# Reshaping a nanobody's interface with acylphosphatase

The target is acylphosphatase, a small enzyme that hydrolyzes acyl phosphates. The site spans several of its strands and neighboring loops, where hydrophobic and charged side chains lie close together.

Target sequence: MTSKHIVVSGRVQGVNFRSAAQDAATDLGIAGWVRNRDDGSVEMLVEGDDDAVERMVGWARQGPSAAEVTDVDVTDTEPQGLSSFEQA

Starting nanobody: QLQLVESGGGLVQPGGSLRLSCEASGFISDDDLMAWYRQAPGKQRELVAFIIGGGLTMYADSVKGRFTISRDNAKNTVYLQMNSLRPEDTAIYYCAKIDTGGRGSYKVYWGKGTPVTVSS

Structure prediction before any mutation:
Amino acid sequence: MTSKHIVVSGRVQGVNFRSAAQDAATDLGIAGWVRNRDDGSVEMLVEGDDDAVERMVGWARQGPSAAEVTDVDVTDTEPQGLSSFEQA
Amino acid sequence: QLQLVESGGGLVQPGGSLRLSCEASGFISDDDLMAWYRQAPGKQRELVAFIIGGGLTMYADSVKGRFTISRDNAKNTVYLQMNSLRPEDTAIYYCAKIDTGGRGSYKVYWGKGTPVTVSS
Repeated sequence: MTSKHIVVSGRVQGVNFRSAAQDAATDLGIAGWVRNRDDGSVEMLVEGDDDAVERMVGWARQGPSAAEVTDVDVTDTEPQGLSSFEQA
Repeated sequence: QLQLVESGGGLVQPGGSLRLSCEASGFISDDDLMAWYRQAPGKQRELVAFIIGGGLTMYADSVKGRFTISRDNAKNTVYLQMNSLRPEDTAIYYCAKIDTGGRGSYKVYWGKGTPVTVSS
């Protein structure tokens, strides 16, 4: 069980990033949340199996086809015990 | 500097209710992530509830349907309504602000805690 906080920068808002992240998280069995920040970034908390979380981080580096990801900042966090993935 | 002060804890019988309050000394915006955690003696601190900007709430499975987190930004206050309390809910309850601070930052500001005892 691994939990990570992810901040994705670039042209990442207005490109269905949150919906795509929810789809990817659901496919991988990832719990957590995703939201847009006022600074233009997309912020996520993701937790699940170690391999699933690594795949989710890899997905976030690309994002959906319309996105232009320029940076991904990943920080380890304590698992929260969440059971679903939600858009905020 | 941010300070979080919890209140409303106490001794209650099983099946009872308590409402915890957490008053922040600084401004709480809709973008701030606020949470309640709890720690029973000899156990690790565990999440009870999150409230995320835009009004999304998330709960630990053990409290779903019984506890409700809410916030009143005008009062810089976060609440935890605890209904149908059980002995297993006995713990010190901590309010937390989770400041993601932007890149490479993840910091939790903790309150002092308020004890809750549920005893038959």

All structures and outcomes here are computed predictions, untested by experiment. Numbering is sequential along each chain and follows no antibody scheme. Each round makes replacements in the incumbent, the best binder so far, either in its framework or in its binding loops, CDR1, CDR2 and CDR3.

## Round 1: L33I+T57R+M58R+K107Y

Binder L33 in CDR1 rests against target W33 and R35, and binder M58 in CDR2 against target W33, L82 and E86. Binder T57 and K107 make no lasting contact.

Against the target, this set makes for a far worse predicted binder, and it is dropped. No reliable complex emerges, plausibly because M58R puts a charge into a largely hydrophobic patch.

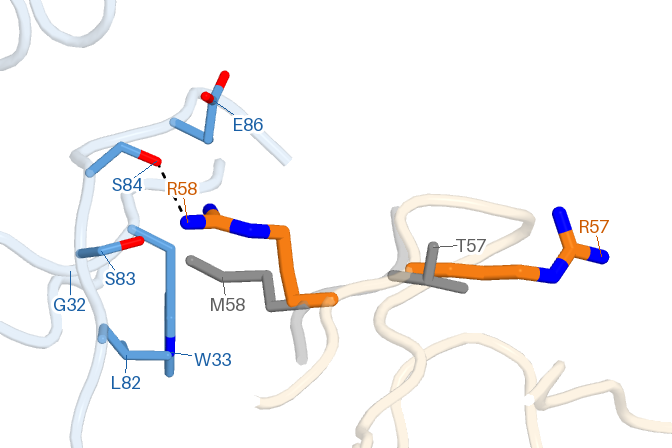
M58R and T57R near target W33, L82 and E86, with old side chains gray, new ones orange and target residues blue. Each close-up shows one of several predicted models, with close polar atoms joined by dashes; the discussion ignores those that don't recur across predictions.

## Round 2: I98L+T100S

In CDR3, I98 has no steady partner, while T100 touches target H5 and E43 and hydrogen bonds to target R37 and E43.

The variant's predicted grip is far looser than before, so the incumbent stays. Its placement is uncertain. Serine keeps the hydroxyl, but threonine's methyl group may help position it, and I98L could also disturb the loop.

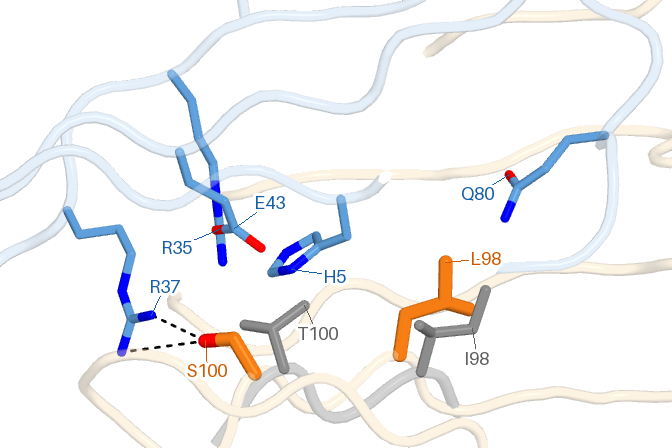
T100S and I98L with target H5, R37 and E43.

## Round 3: I52Y+G102Y

I52 in CDR2 leans on target W33, and G102 in CDR3 has no regular contact.

Compared with the incumbent, this binder shows a large loss of predicted affinity and is discarded. It finds no dependable orientation. Tyrosine may be too bulky beside the tryptophan, or CDR3 may need glycine's flexibility.

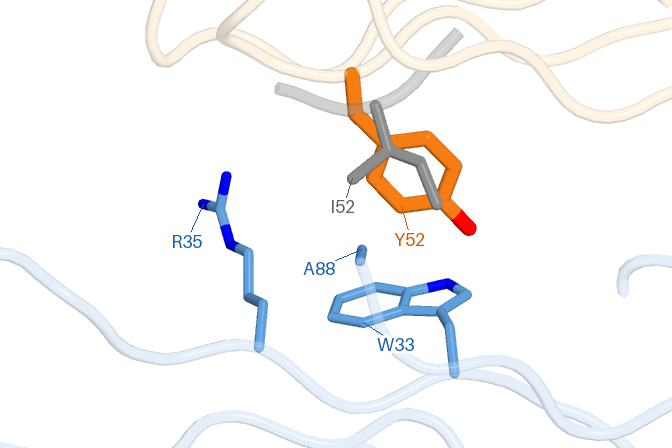
I52Y with target W33, R35 and A88.

## Round 4: D31Y+R103K

D31 in CDR1 hydrogen bonds through its backbone to target R35 and lies near the like-charged target D38. R103 in CDR3 forms a salt bridge with target D71 and touches target D73.

Predicted binding after these replacements is about unchanged, and the incumbent stays. Binder Y31 keeps the backbone bond, K103 trades the salt bridge for a hydrogen bond to target S9, and binder Y106 reaches target L45. Gains and losses may cancel.

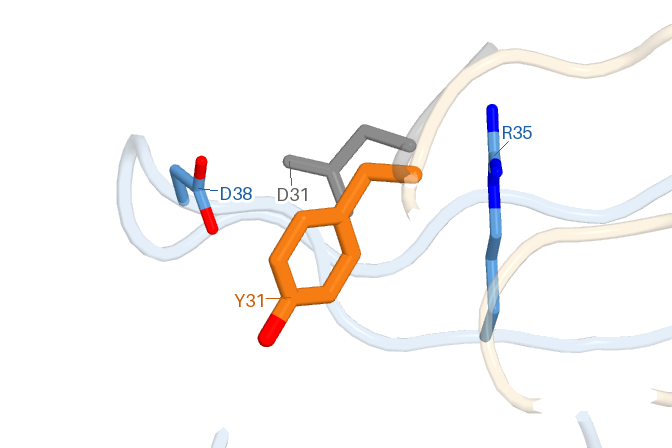
D31Y with target R35 and D38.

## Round 5: G53K+R103D

G53 in CDR2 grazes target R35 and A88, while binder R103 pairs with target D71.

The pair makes for a far worse predicted binder, with no trustworthy pose, and is dropped. Repulsion could act at both places: lysine near target R35, and aspartate near target D71 and D73.

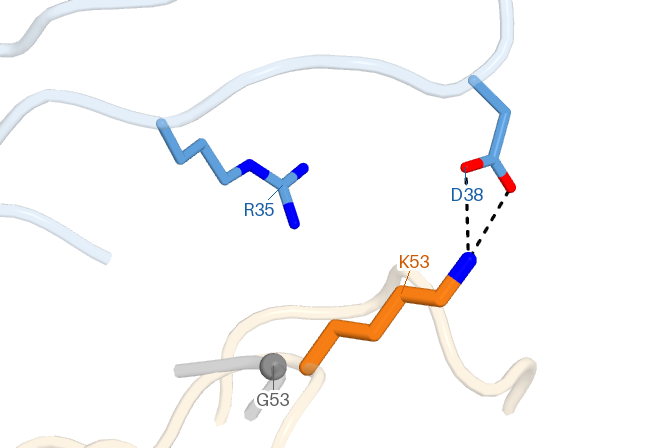
G53K with target R35 and D38.

## Round 6: L33E+L56F+G102V+G104Y

Binder L33 touches target W33 and R35, and L56 in CDR2 touches target E86 and A88. Binder G102 has no steady partner, while G104's backbone bonds to target D73.

The variant's modelled grip is much looser, and it is set aside. With no settled complex, the cause is open, though a charge against target W33 and the loss of two flexible glycines are both suspects.

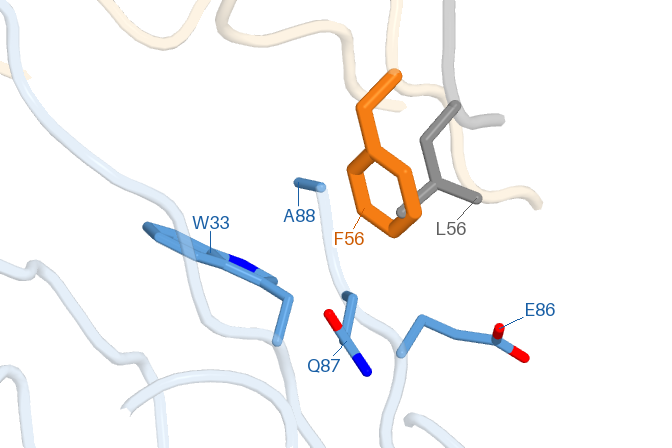
L56F with target W33, E86, Q87 and A88.

## Round 7: S105R+Y106W

In CDR3, S105 brushes target H5, and Y106 lies against target H5 and T77.

Compared with the incumbent, this binder gains predicted affinity and takes its place. Binder W106 keeps the tyrosine's partners and adds target L45, while binder R105 only skims target H5 and T75. Framework L47 picks up target L82, and binder G104 loses its backbone bond. The larger ring probably covers the strands better, although neither replacement is tested alone.

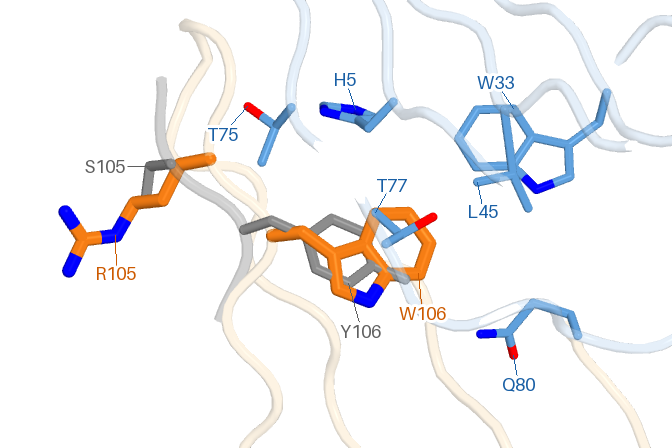
Y106W and S105R with target H5, L45, T75 and T77.

## Round 8: L33I+I52L

In the incumbent, L33 and I52 both contact target W33, and I52 also meets target R35.

Predicted binding after this exchange of isomers is improved, and both replacements carry forward. Each new side chain still rests on target W33, while binder D30 comes near the like-charged target D38. These contacts do not explain the gain.

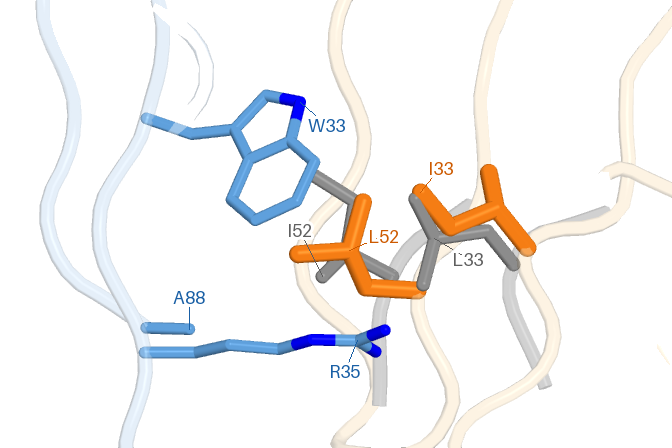
I52L and L33I with target W33, R35 and A88.

## Round 9: I33E+T100H

Binder I33 sits on target W33. Binder T100 touches target H5 and hydrogen bonds to target E43 and, through its backbone, target R37.

These replacements make for a much poorer predicted binder and are discarded. No convincing complex forms. As in round 6, glutamate may suit the tryptophan surface badly, and histidine may not fit threonine's polar niche.

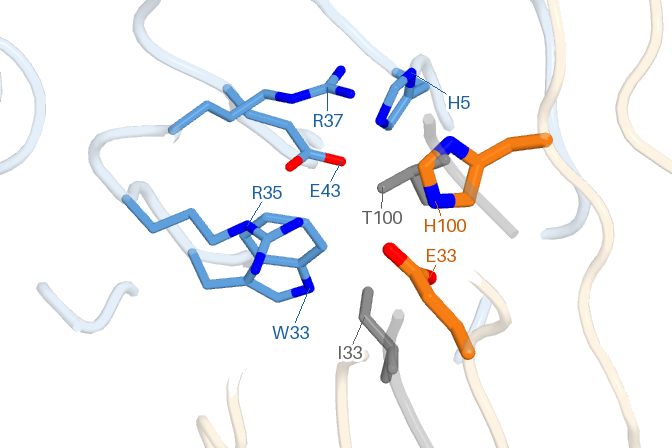
T100H and I33E with target H5, W33, R37 and E43.

## Round 10: G53E+R105E

Binder G53 lightly touches target R35, and binder R105 makes a backbone hydrogen bond to target H5.

The variant's predicted grip is looser, so the incumbent holds. Both contacts survive, and binder R103 gains a salt bridge with target D73. The contacts offer no clear explanation, though added negative charge may be unwelcome on this acid-rich site.

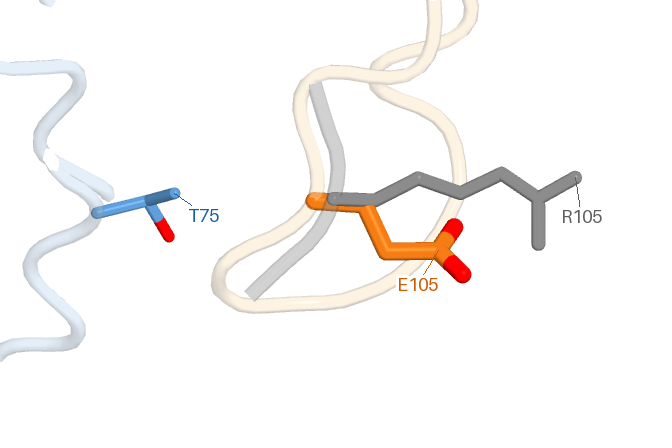
R105E with target T75.

## Round 11: D31M+G104D

Binder D31 still bonds to target R35 and sits near the acidic target D38. In this model of the incumbent, G104's backbone again bonds to target D73.

The binder carrying this pair gains predicted affinity and becomes the incumbent. Its M31 keeps the backbone bond and lies along target R35, R37 and D38. Binder D104 merely grazes target T75, but binder R105 now covers target H5 and V7 and forms a salt bridge with target D73. Binder D30 no longer crowds target D38. Better packing and less repulsion may both contribute.

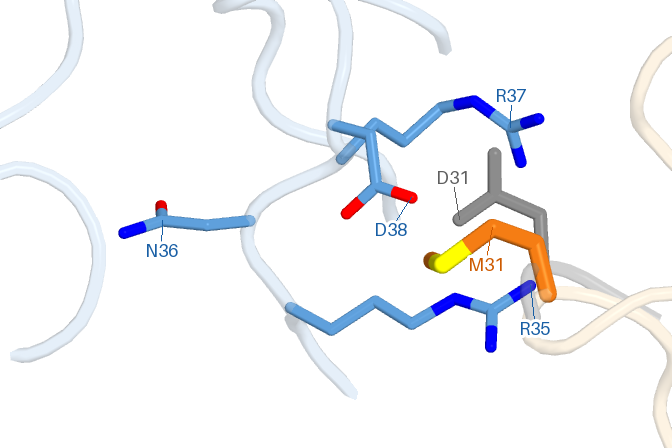
D31M with target R35, R37 and D38.

## Round 12: M58E+D104I

Binder M58 nestles among target G32, W33, L82 and E86, while binder D104 hardly reaches target T75.

Predicted binding after this pair is sharply reduced, and the incumbent remains. No reliable pose appears. Glutamate would bring a negative charge to hydrophobic surface beside target E86, a likely double penalty.

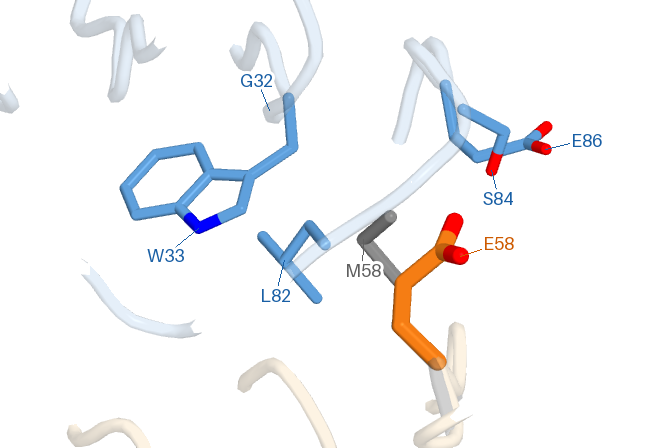
M58E laid onto the earlier design's pose, with target W33, L82 and E86.

## Round 13: M31D+M58R

Binder M31 lines target R35, R37 and D38, and binder M58 fills the patch around target W33 and L82.

Together the replacements make for a far worse predicted binder, which cannot be placed with confidence and is dropped. Position 58 seems to dislike either charge, although restoring aspartate at 31 may add to the loss.

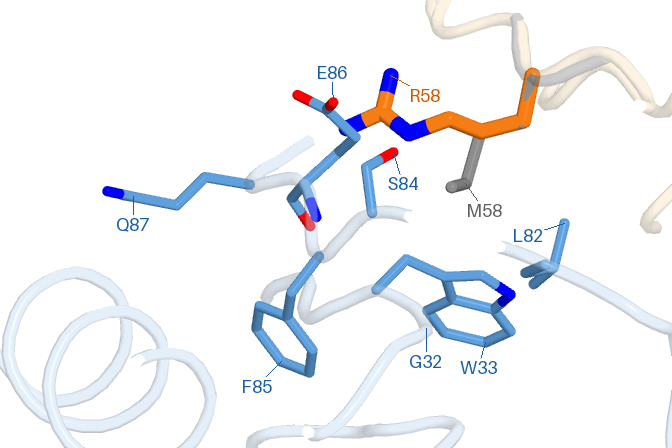
M58R laid onto the earlier design's pose, with target W33, L82 and E86.

## Round 14: L52E+D104S

Binder L52 presses on target W33, and binder D104 skims target T75.

The variant's computed grip is far looser, leaving the incumbent in place. No clear binding mode emerges. The likelier cause is L52E, which swaps another hydrophobic neighbor of the tryptophan for a charge.

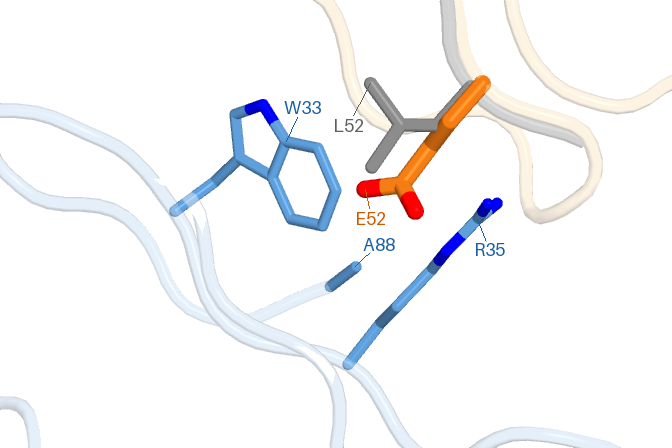
L52E laid onto the earlier design's pose, with target W33, R35 and A88.

## Round 15: L56T+M58F+D104R+R105L

Binder L56 and M58 share target E86, with M58 also covering the patch at target W33. Binder D104 brushes target T75, and binder R105 engages target H5, V7, T75 and D73.

Compared with the incumbent, this binder loses much predicted affinity and is discarded. Its F58 keeps methionine's partners, but T56 loses target E86, R104 has no steady contact, and L105 gives up the salt bridge and most packing. Binder M31 and L47 lose contacts too, suggesting that the damage is spread out.

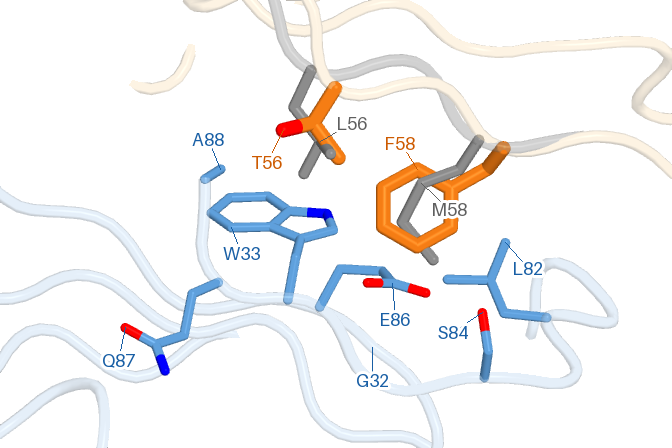
M58F and L56T with target W33, L82, E86 and A88.

## Round 16: M31E+F50A+L52I+K107Y

Binder M31 lies along target R35, R37 and D38. In CDR2, F50 touches target Q80 and L52 touches target W33. K107 in CDR3 has no steady partner.

Predicted binding after this set is improved, giving a new incumbent. Binder E31 forms a salt bridge with target R37 and bonds to the backbone of target D38, despite their like charges. Binder I52 adds a backbone bond to target R35, which binder I33 now touches. Binder A50 and Y107 make no lasting contact. The new polar bonds plausibly help, but no replacement is isolated.

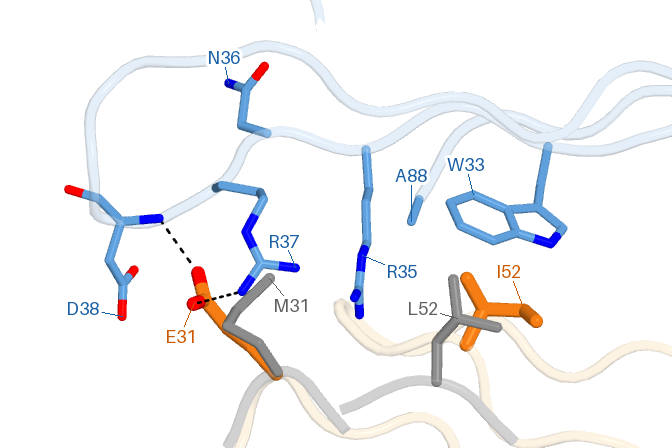
M31E and L52I with target W33, R35, R37 and D38.

## Round 17: E31D+D104G+R105S+W106Y

All four replacements restore starting residues. Binder E31 pairs with target R37, binder D104 grazes target T75, and binder R105 pairs with target D73. Binder W106 spans target H5, W33, L45 and T77.

The reversions make for a far worse predicted binder and are dropped. Binder D31 keeps the salt bridge but loses the bond to target D38. Binder S105 loses its salt bridge, and Y106 no longer reaches target W33 or L45. Shorter reach probably costs more than binder G104's new backbone bond to target T75 returns.

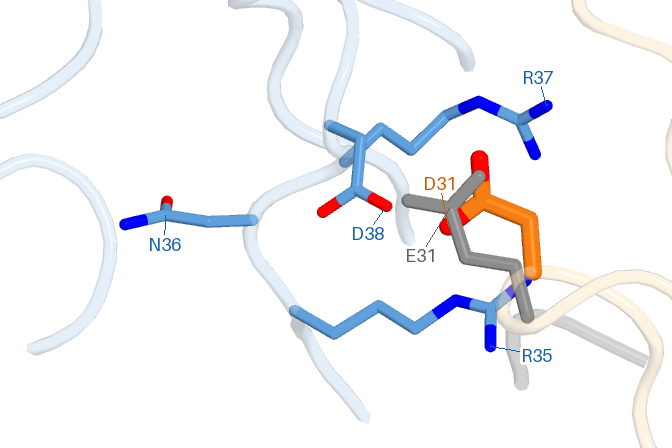
E31D with target R35, R37 and D38.

## Round 18: E31D+M58D

Binder E31 bonds to target R35, R37 and D38, and binder M58 rests on target W33, L82 and E86.

The variant's expected grip is much looser, with no dependable pose, and the incumbent stands. A charge at 58 is again the suspect, though the shorter acid at 31 may share the blame.

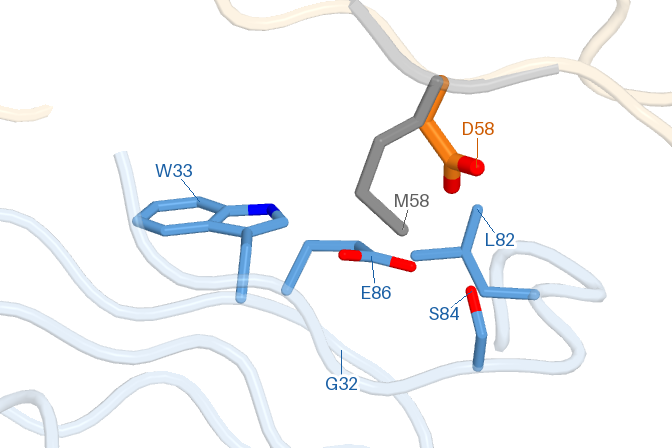
M58D laid onto the earlier design's pose, with target W33, L82 and E86.

## Round 19: E31N+G53F

Binder E31 holds its salt bridge with target R37, while binder G53 just reaches target A88.

Compared with the incumbent, this binder shows a large loss of predicted affinity and is set aside. Its position on the target is unresolved. Asparagine cannot form the salt bridge, and phenylalanine may not fit where glycine does.

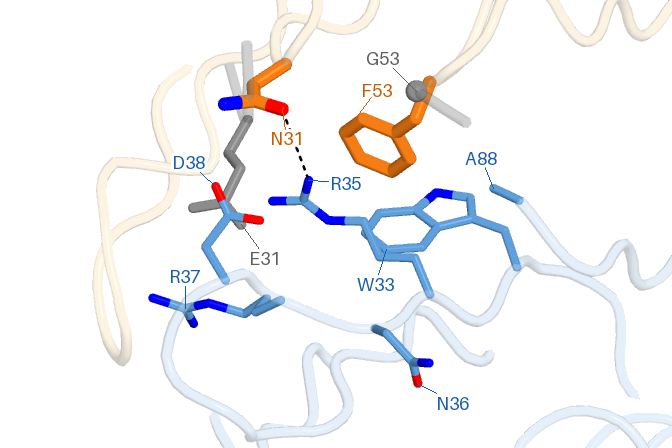
E31N and G53F with target R35, R37, D38 and A88.

## The design carrying D31E+L33I+F50A+G104D+S105R+Y106W+K107Y

The incumbent from round 16 is the best overall. It is predicted to bind far better than the start, and its interface is modelled with confidence.

Final nanobody: QLQLVESGGGLVQPGGSLRLSCEASGFISDEDIMAWYRQAPGKQRELVAAIIGGGLTMYADSVKGRFTISRDNAKNTVYLQMNSLRPEDTAIYYCAKIDTGGRDRWYVYWGKGTPVTVSS

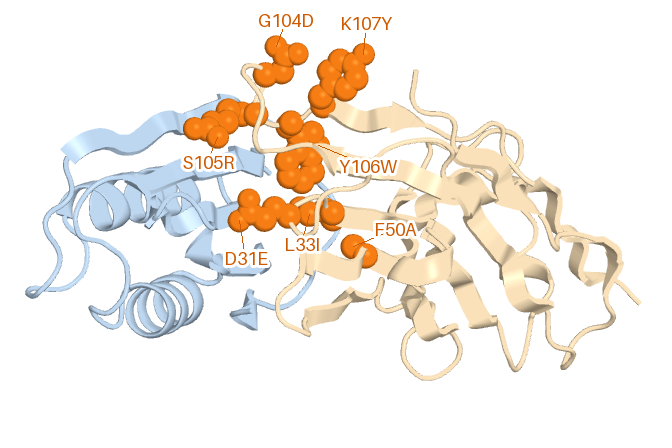
The whole final complex, with the target pale blue, the binder pale orange and side chains that differ from the start as orange spheres.

## What this target wants from a binder

The predictions favor aliphatic side chains around target W33: isoleucine at binder position 33, isoleucine or leucine at 52, and methionine at 58. Binder L56 extends this cluster toward target E86 and A88.

Along the strands, they favor tryptophan at binder position 106, reaching target L45, and arginine at 105, lying across target H5 and V7 and pairing with target D73. Binder T100 is best kept as a small hydrogen-bonding partner for target R35, R37 and E43. At binder position 31, long, flexible side chains fare well, with glutamate also pairing with target R37. Framework Y37, L47 and D61, never varied, hold target Q80 and S83.

The predictions disfavor charges at binder positions 33, 52 and 58, and larger residues in place of G53. Every such variant fares worse, although each carries other replacements too, so these preferences remain inferences from recurring patterns.